Engineer: A leucine on a helix lies at the centre of this site, under the nanobody's CDR3 loop. The target is a VapC family PIN domain ribonuclease from the Telluria group.

Target sequence: MSAKCFLDTNTLVYILQGKEPLPGAKLSQAEAEANRKGEITLRLLQSSDIAIGVQVCNELCNIALRKGFNWLKTKEMLSALQLLSADILPLTLAVHKRGIFLHDKYRFHFYDALLLAAAIESGCAVFYSEDMQHGQIIENRLTIQNPFKV

Starting nanobody: QVQLQESGGGLVQAGGSLRLSCAASGRNVSDYDYGWFRKAPGKEREFVAAIKWSNGKTYYADSVKGRFAFSRDNAKNTVYLQMNSLKPEDTAVYYCVAGFILIVDGTVWPFLIYWGQGTQVTVSS

Folding the sequences together gives this model.
């Protein structure tokens, strides 16, 4: 049985940010790197027991609208995530209180602490994030991993 | 850079057969899902078939199920679409795709896929 994994919002953004070039056209180095990260995230979605929170879904919507990502593709990804995930964790008072605790103890930015709290409350063993310390163990139960680290 | 080259299209009479090929080159081509989409004049692009990297399982649109067979040769990084019992409705430009084709409860979501240039298939009455 694979370990349950929680995905940070920014990890999922790479799927929407990705570029599909016309035949024969080349991606820039930045575009190719974004595509590489999106591909890794898609492999995680298909090979892992994934949890997400409603807050992740909301953040994806906000980012997609603000950055002008394709709205139909965004809705399709949200639909796919709902079918792939057994649970989409609501933002509860318990998650909020644990978020405050994690912020105080570890000094994470509050919304990062909130996502970590959701991961713990959903029973995840792994939290995938590019922006946090790879290998850090939270509360002896949640390991932060950078999925893009070579 | 991923590059896909389709071949095997042409003109065929209804009831006939064609075999499409798609050769892939570039980074990660052995690790992608592969698929075929088609675009007929006046219609939106539609899914035809997919083969998943992880387990080799094939999936087909209802309109082609039982008539088309999708296969993959990992050593050559080439995929094939055997099209039998062709109908005039199958007339379209067929595009090979490589990347990530998520299939859940019969719904197909292609994400981060690379497209070939297409090959014309024309089925005459």

Analyst: That leucine is the target's L42, numbering sequentially along each chain. Nothing here has been made or assayed, so structures and outcomes alike are predictions. Every replacement is in the binder, and each mutant is compared with the incumbent, the best design so far.

Engineer: L102R with P110G, both in CDR3: keep or toss, binding-wise?

Analyst: Toss; predicted binding worsens sharply. In the incumbent, L102 rests against the target's Q46, and P110's backbone hydrogen-bonds to its K73. The mutant has no reliable placement. Either the added charge or glycine's flexibility could be responsible.

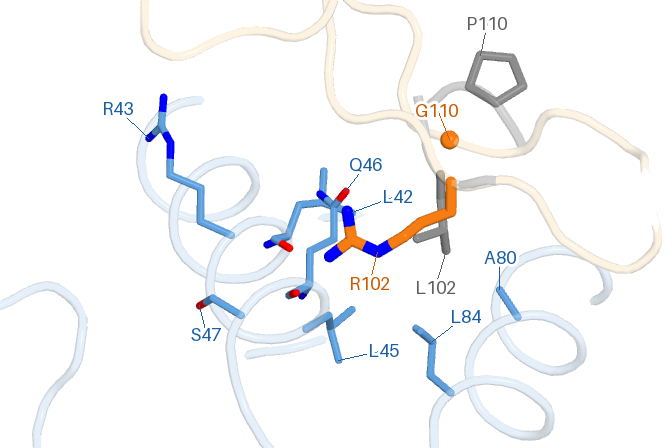
L102R and P110G overlaid on the earlier pose near L42, Q46 and L84, with old side chains gray, new ones orange and target residues blue. In every panel, a dashed line is a polar contact in that particular model; a bond that most other predictions lack is treated as absent in the text.

Engineer: Does V104I with F111H disrupt association with the target?

Analyst: Yes, severely, in the prediction. V104 touches the target's L83 and L84, while F111 nestles among its I15, L42, K73 and M77. No dependable complex emerges. Polar histidine may suit that greasy hollow poorly, though V104I could contribute.

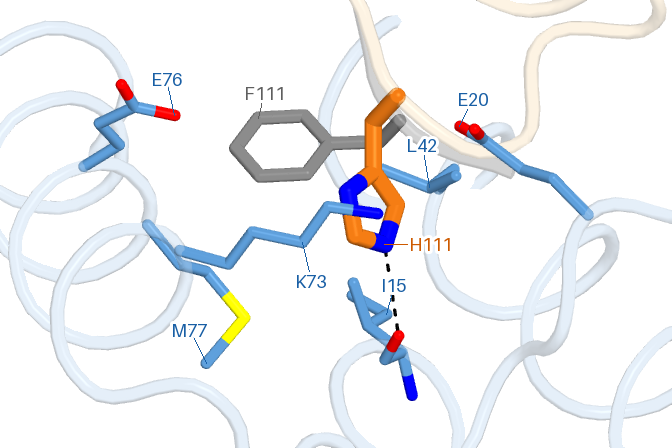
F111H among the target's I15, L42, K73 and M77.

Engineer: What verdict would you give F100H with V104I?

Analyst: Unfavourable; computed binding goes far down. F100, in CDR3, lies across the target's E39, L42 and R43, and the mutant's position is uncertain. Histidine offers less nonpolar surface, but V104I is present again, so the blame can't be assigned.

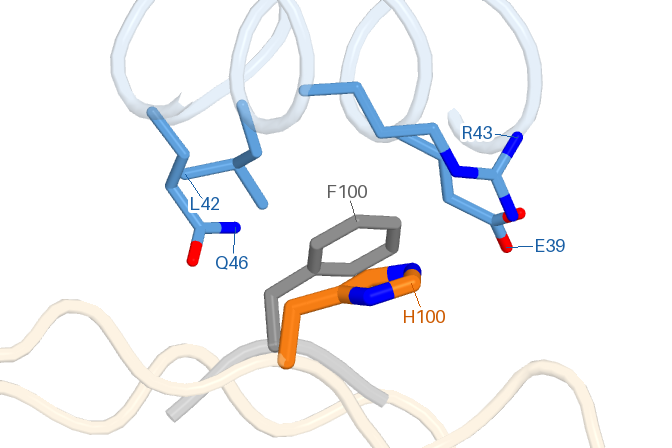
F100H beside the target's E39, L42 and R43.

Engineer: Would Y114N be a gain or a loss?

Analyst: A large predicted loss. This CDR3 tyrosine leans on the target's P21 and hydrogen-bonds to its N35 and E39. With asparagine, the binder finds no clear footing. The short amide probably can't match the ring's surface or reach.

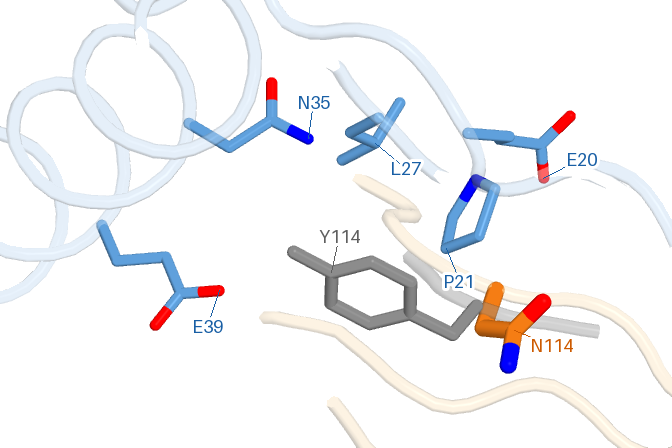
Y114N near the target's P21, N35 and E39.

Engineer: Could you help me understand how F111R with L112F affects recognition?

Analyst: Modelled recognition suffers badly. L112, also in CDR3, fits against the target's G18, G38, E39 and L42, its backbone bonding to E20. The mutant's arrangement is unresolved. A charge in F111's hollow and a ring in leucine's space are both plausible causes.

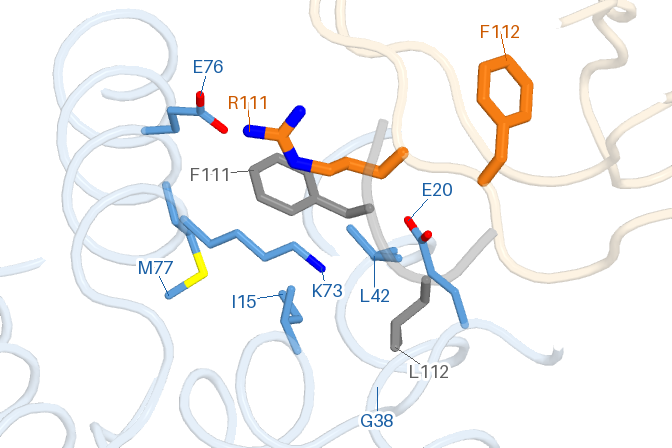
F111R and L112F amid the target's I15, G38, L42 and M77.

Engineer: Is D31S with Y114N neutral as far as binding goes?

Analyst: No, it's predicted to be highly detrimental. D31, in CDR1, only grazes the target's R43, and again no trustworthy complex appears. Y114N does such damage alone, so this says little about serine.

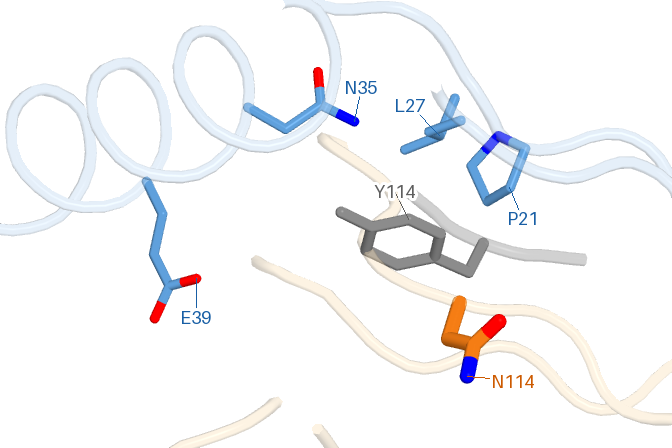
Y114N facing the target's P21, L27, N35 and E39.

Engineer: L112W: keep or toss?

Analyst: Toss; expected binding falls steeply, and the binder has no settled position. Leucine sits close against the target's G18 and G38, where the surface is backbone. Tryptophan is probably too bulky there.

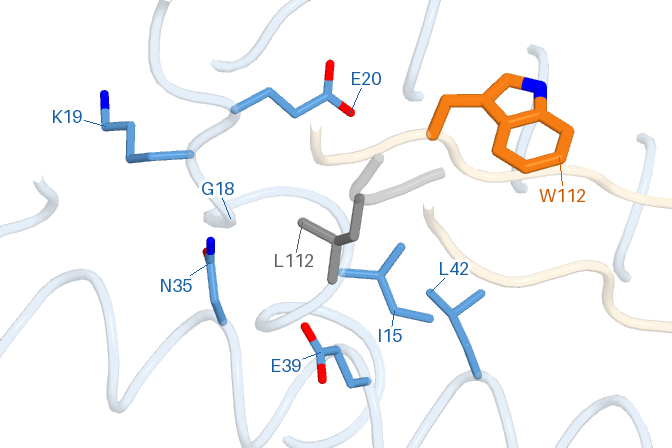
L112W overlaid on the earlier pose near the target's G18, E20, E39 and L42.

Engineer: Does I101V with F111Y disrupt association?

Analyst: Yes, predicted association is greatly weakened. I101, in CDR3, has no consistent target contact, and valine just brushes Q46. Y111 keeps phenylalanine's neighbours and hydrogen-bonds to the backbone of the target's K73 and M77, while the binder's L102 gains L42 and L45. These added contacts don't explain the decline.

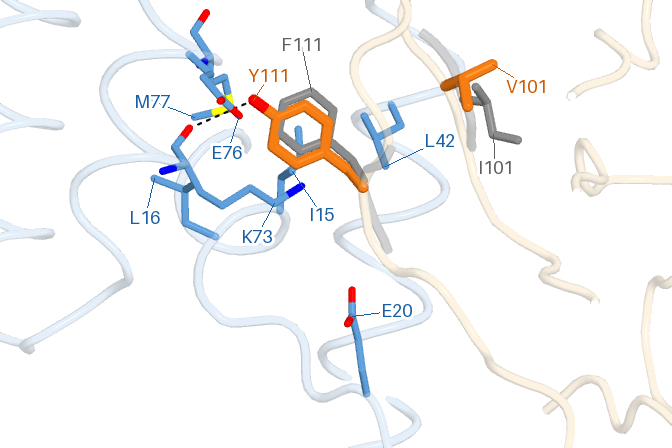
F111Y and I101V, with the target's I15, L42, K73 and M77.

Engineer: Your verdict on I101K?

Analyst: Unfavourable; modelled binding drops a long way, leaving no credible placement. Isoleucine has no regular target contact to lose, so my guess is that it supports the loop's shape.

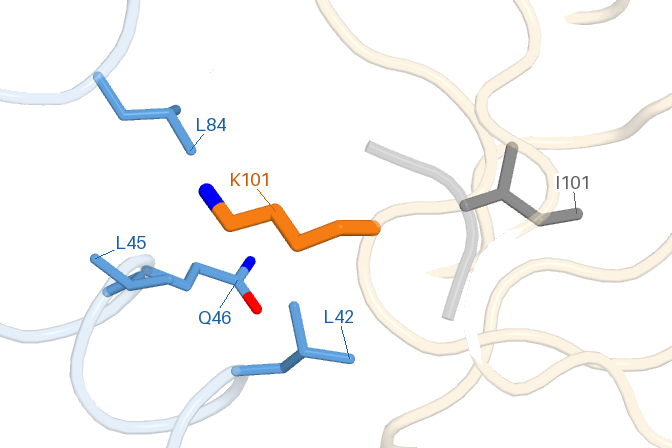
I101K near the target's L42, L45, Q46 and L84.

Engineer: Would F111Y with Y114Q be a gain or a loss?

Analyst: A heavy loss, by prediction, with the binding geometry left in doubt. Glutamine removes the ring that rests on the target's P21, and tyrosine brings a hydroxyl into the hollow by M77. Either could be costly.

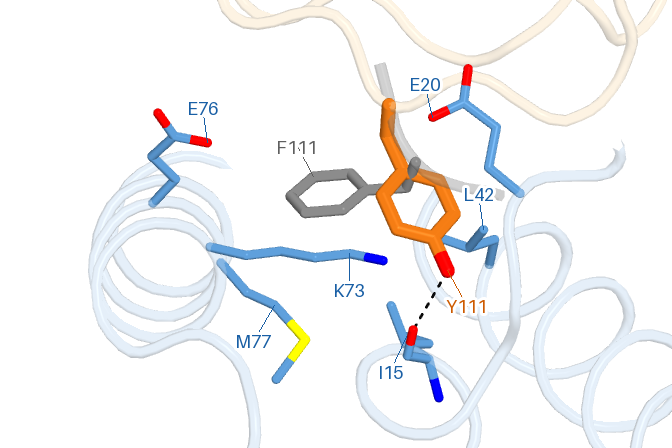
F111Y beside the target's I15, L42, K73 and M77.

Engineer: How do F100L and I113F together affect recognition?

Analyst: Computed recognition suffers greatly, and no convincing complex forms. Leucine removes the flat face covering the target's L42 and R43. I113, in CDR3, binds the target's E20 through its backbone, which a larger side chain might displace. The effects can't be separated.

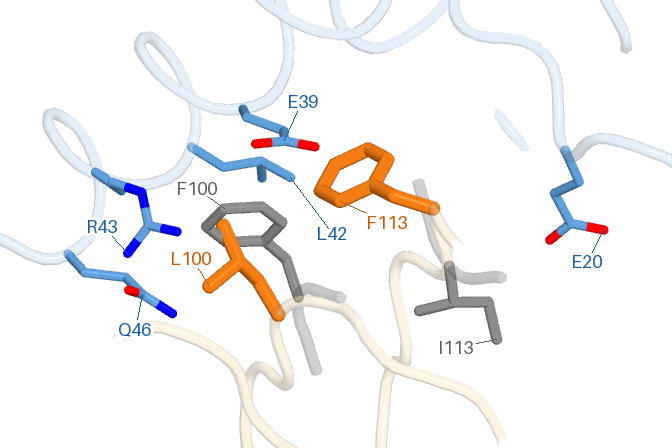
F100L and I113F, with the target's E20, E39, L42 and R43.

Engineer: Is P110S a neutral change?

Analyst: No, it's predicted to be beneficial, and it becomes the incumbent. Serine keeps the backbone bond to the target's K73, while the binder's L102 loses touch with Q46. The contacts don't explain the gain; perhaps serine lets the loop relax without adding bulk.

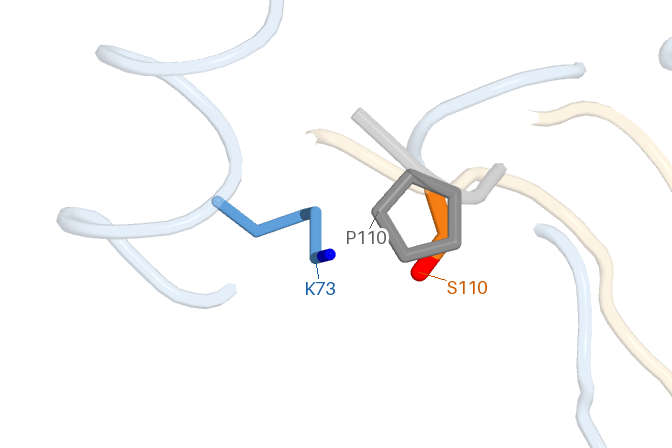
P110S next to the target's K73.

Engineer: V104W with S110W: keep or toss?

Analyst: Toss; predicted binding is much worse. W104 touches the target's L83 as valine does, but W110 loses the bond to K73 and scarcely reaches it. The binder's W109 also leaves A80. Despite new contacts with the target's E20 and P23, the extra bulk seems to unseat the loop.

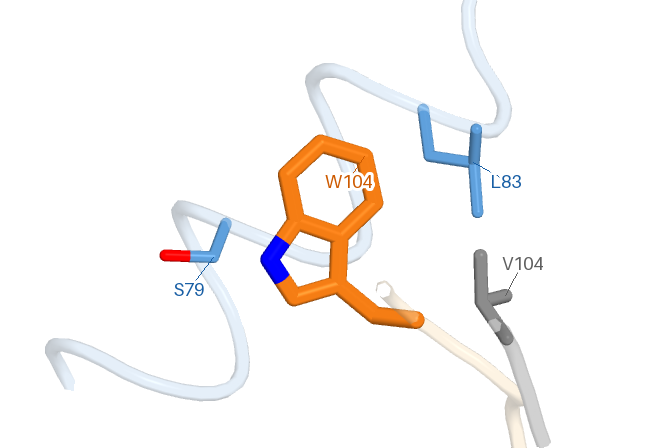
V104W by the target's S79 and L83.

Engineer: Does S110T with L112M disrupt association?

Analyst: Yes, predicted association declines, though less drastically. Both backbone bonds survive. Methionine gains the target's I15 and N35 but gives up E39, and the binder's Y114 loses its bond to N35. Methionine may crowd that tyrosine, although threonine could share the blame.

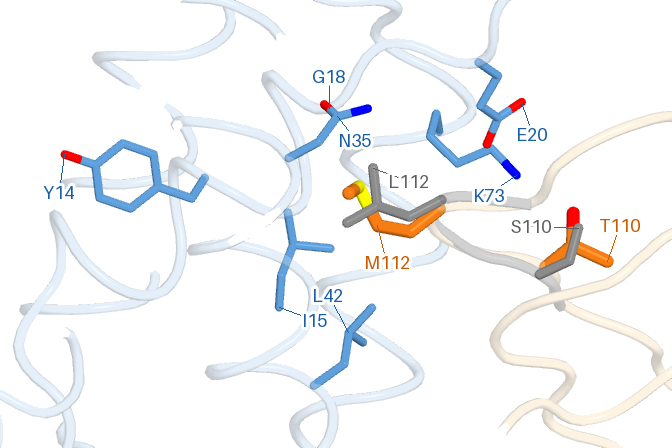
L112M and S110T near the target's I15, G18, N35 and K73.

Engineer: What verdict would you give D31E with I113L?

Analyst: Favourable; computed binding goes up, and both join P110S in the incumbent. Where aspartate only skims the target's R43, the longer glutamate lies against it and forms a salt bridge. L113 preserves the backbone bond to E20. The bridge is the likelier explanation, but neither replacement appears alone.

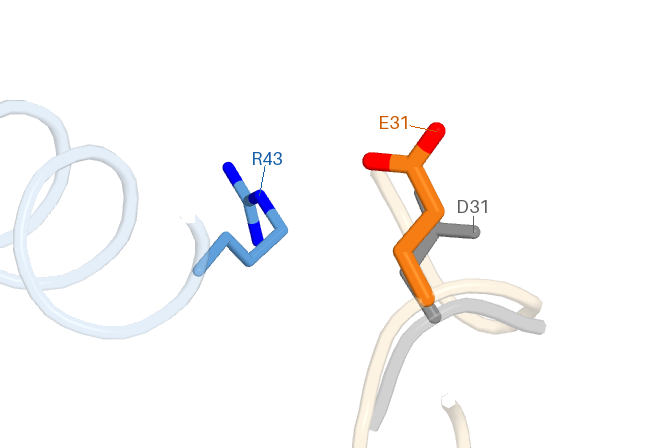
D31E beside the target's R43.

Engineer: Would R27Y with F100Y be a gain or a loss?

Analyst: A large modelled loss. In CDR1, R27's faint contact with the target's R36 disappears. F100 now lies on the target's L42, Q46 and L84; tyrosine leaves L84, adds E39 and hydrogen-bonds to R43. The whole binder shifts, its R45 pairing with the target's E20 and its Q1 losing hold of A25 and L27. The new bonds apparently don't compensate.

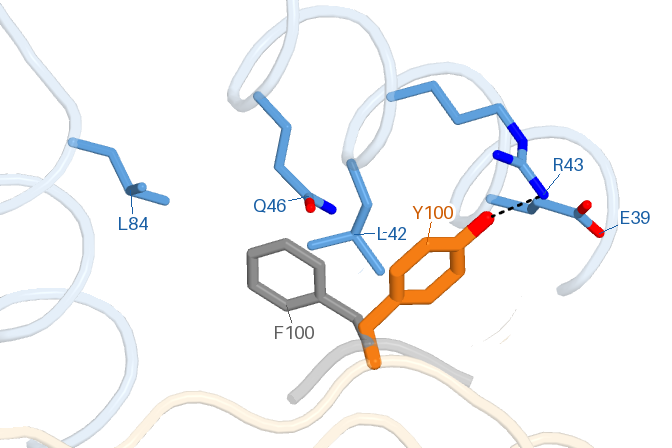
F100Y among the target's E39, L42, R43, Q46 and L84.

Engineer: What do W53S and W109F do for recognition?

Analyst: Predicted recognition improves, and both are carried forward. In CDR2, serine gives up W53's marginal contact with the target's Q46. In CDR3, F109 covers the target's E76, S79, A80 and L83, just as tryptophan does. The binder's L102 regains Q46 and V104 regains L84, while a few other contacts lapse. Smaller side chains may let the loops settle, though the credit can't be divided.

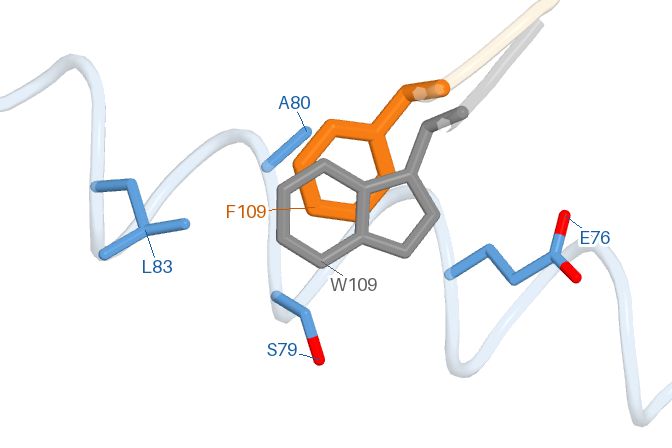
W109F against the target's E76, S79, A80 and L83.

Engineer: Which design is best overall?

Analyst: The one carrying D31E, W53S, W109F, P110S and I113L. It is predicted to bind far better than the start, with a confidently modelled interface.

Its sequence: QVQLQESGGGLVQAGGSLRLSCAASGRNVSEYDYGWFRKAPGKEREFVAAIKSSNGKTYYADSVKGRFAFSRDNAKNTVYLQMNSLKPEDTAVYYCVAGFILIVDGTVFSFLLYWGQGTQVTVSS

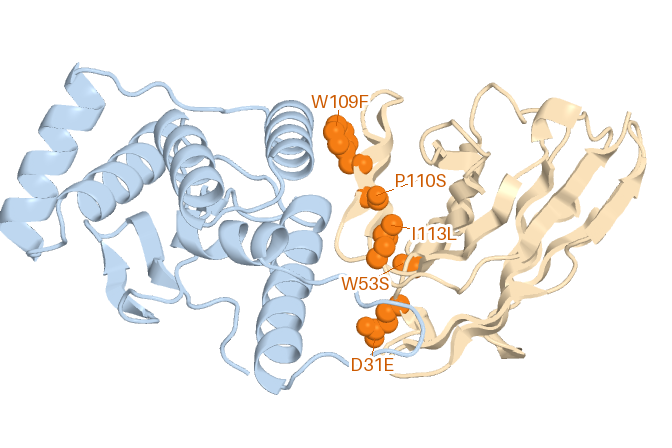
The final complex, target pale blue and binder pale orange, with side chains that differ from the start as orange spheres.

Engineer: So what does this target want from a binder?

Analyst: The predictions favor a closely fitted, largely nonpolar CDR3. Around the target's L42, that means phenylalanine at binder positions 100 and 111 and leucine at 112. V104 and F109 cover the helix bearing L83, I101 may brace the loop, and Y114 lays its ring on P21. That tyrosine's hydrogen bonds are absent from the final model, so its packing may matter more.

Polar contacts surround this core. The backbone of a small serine at 110 holds the target's K73, and the backbones of L112 and L113 hold E20, helped by framework W115. E31 pairs with the target's R43, Y32 bonds to E39, and K52 to Q46.

The clearest things to avoid are tryptophan at 112, lysine at 101 and asparagine at 114. Mutants with replacements at 100 or 111, or tryptophans at 104 and 110, also fare badly, though always in combination. Extra hydrogen bonds don't guarantee better predicted binding, and the predictions favor modest changes that leave the core intact.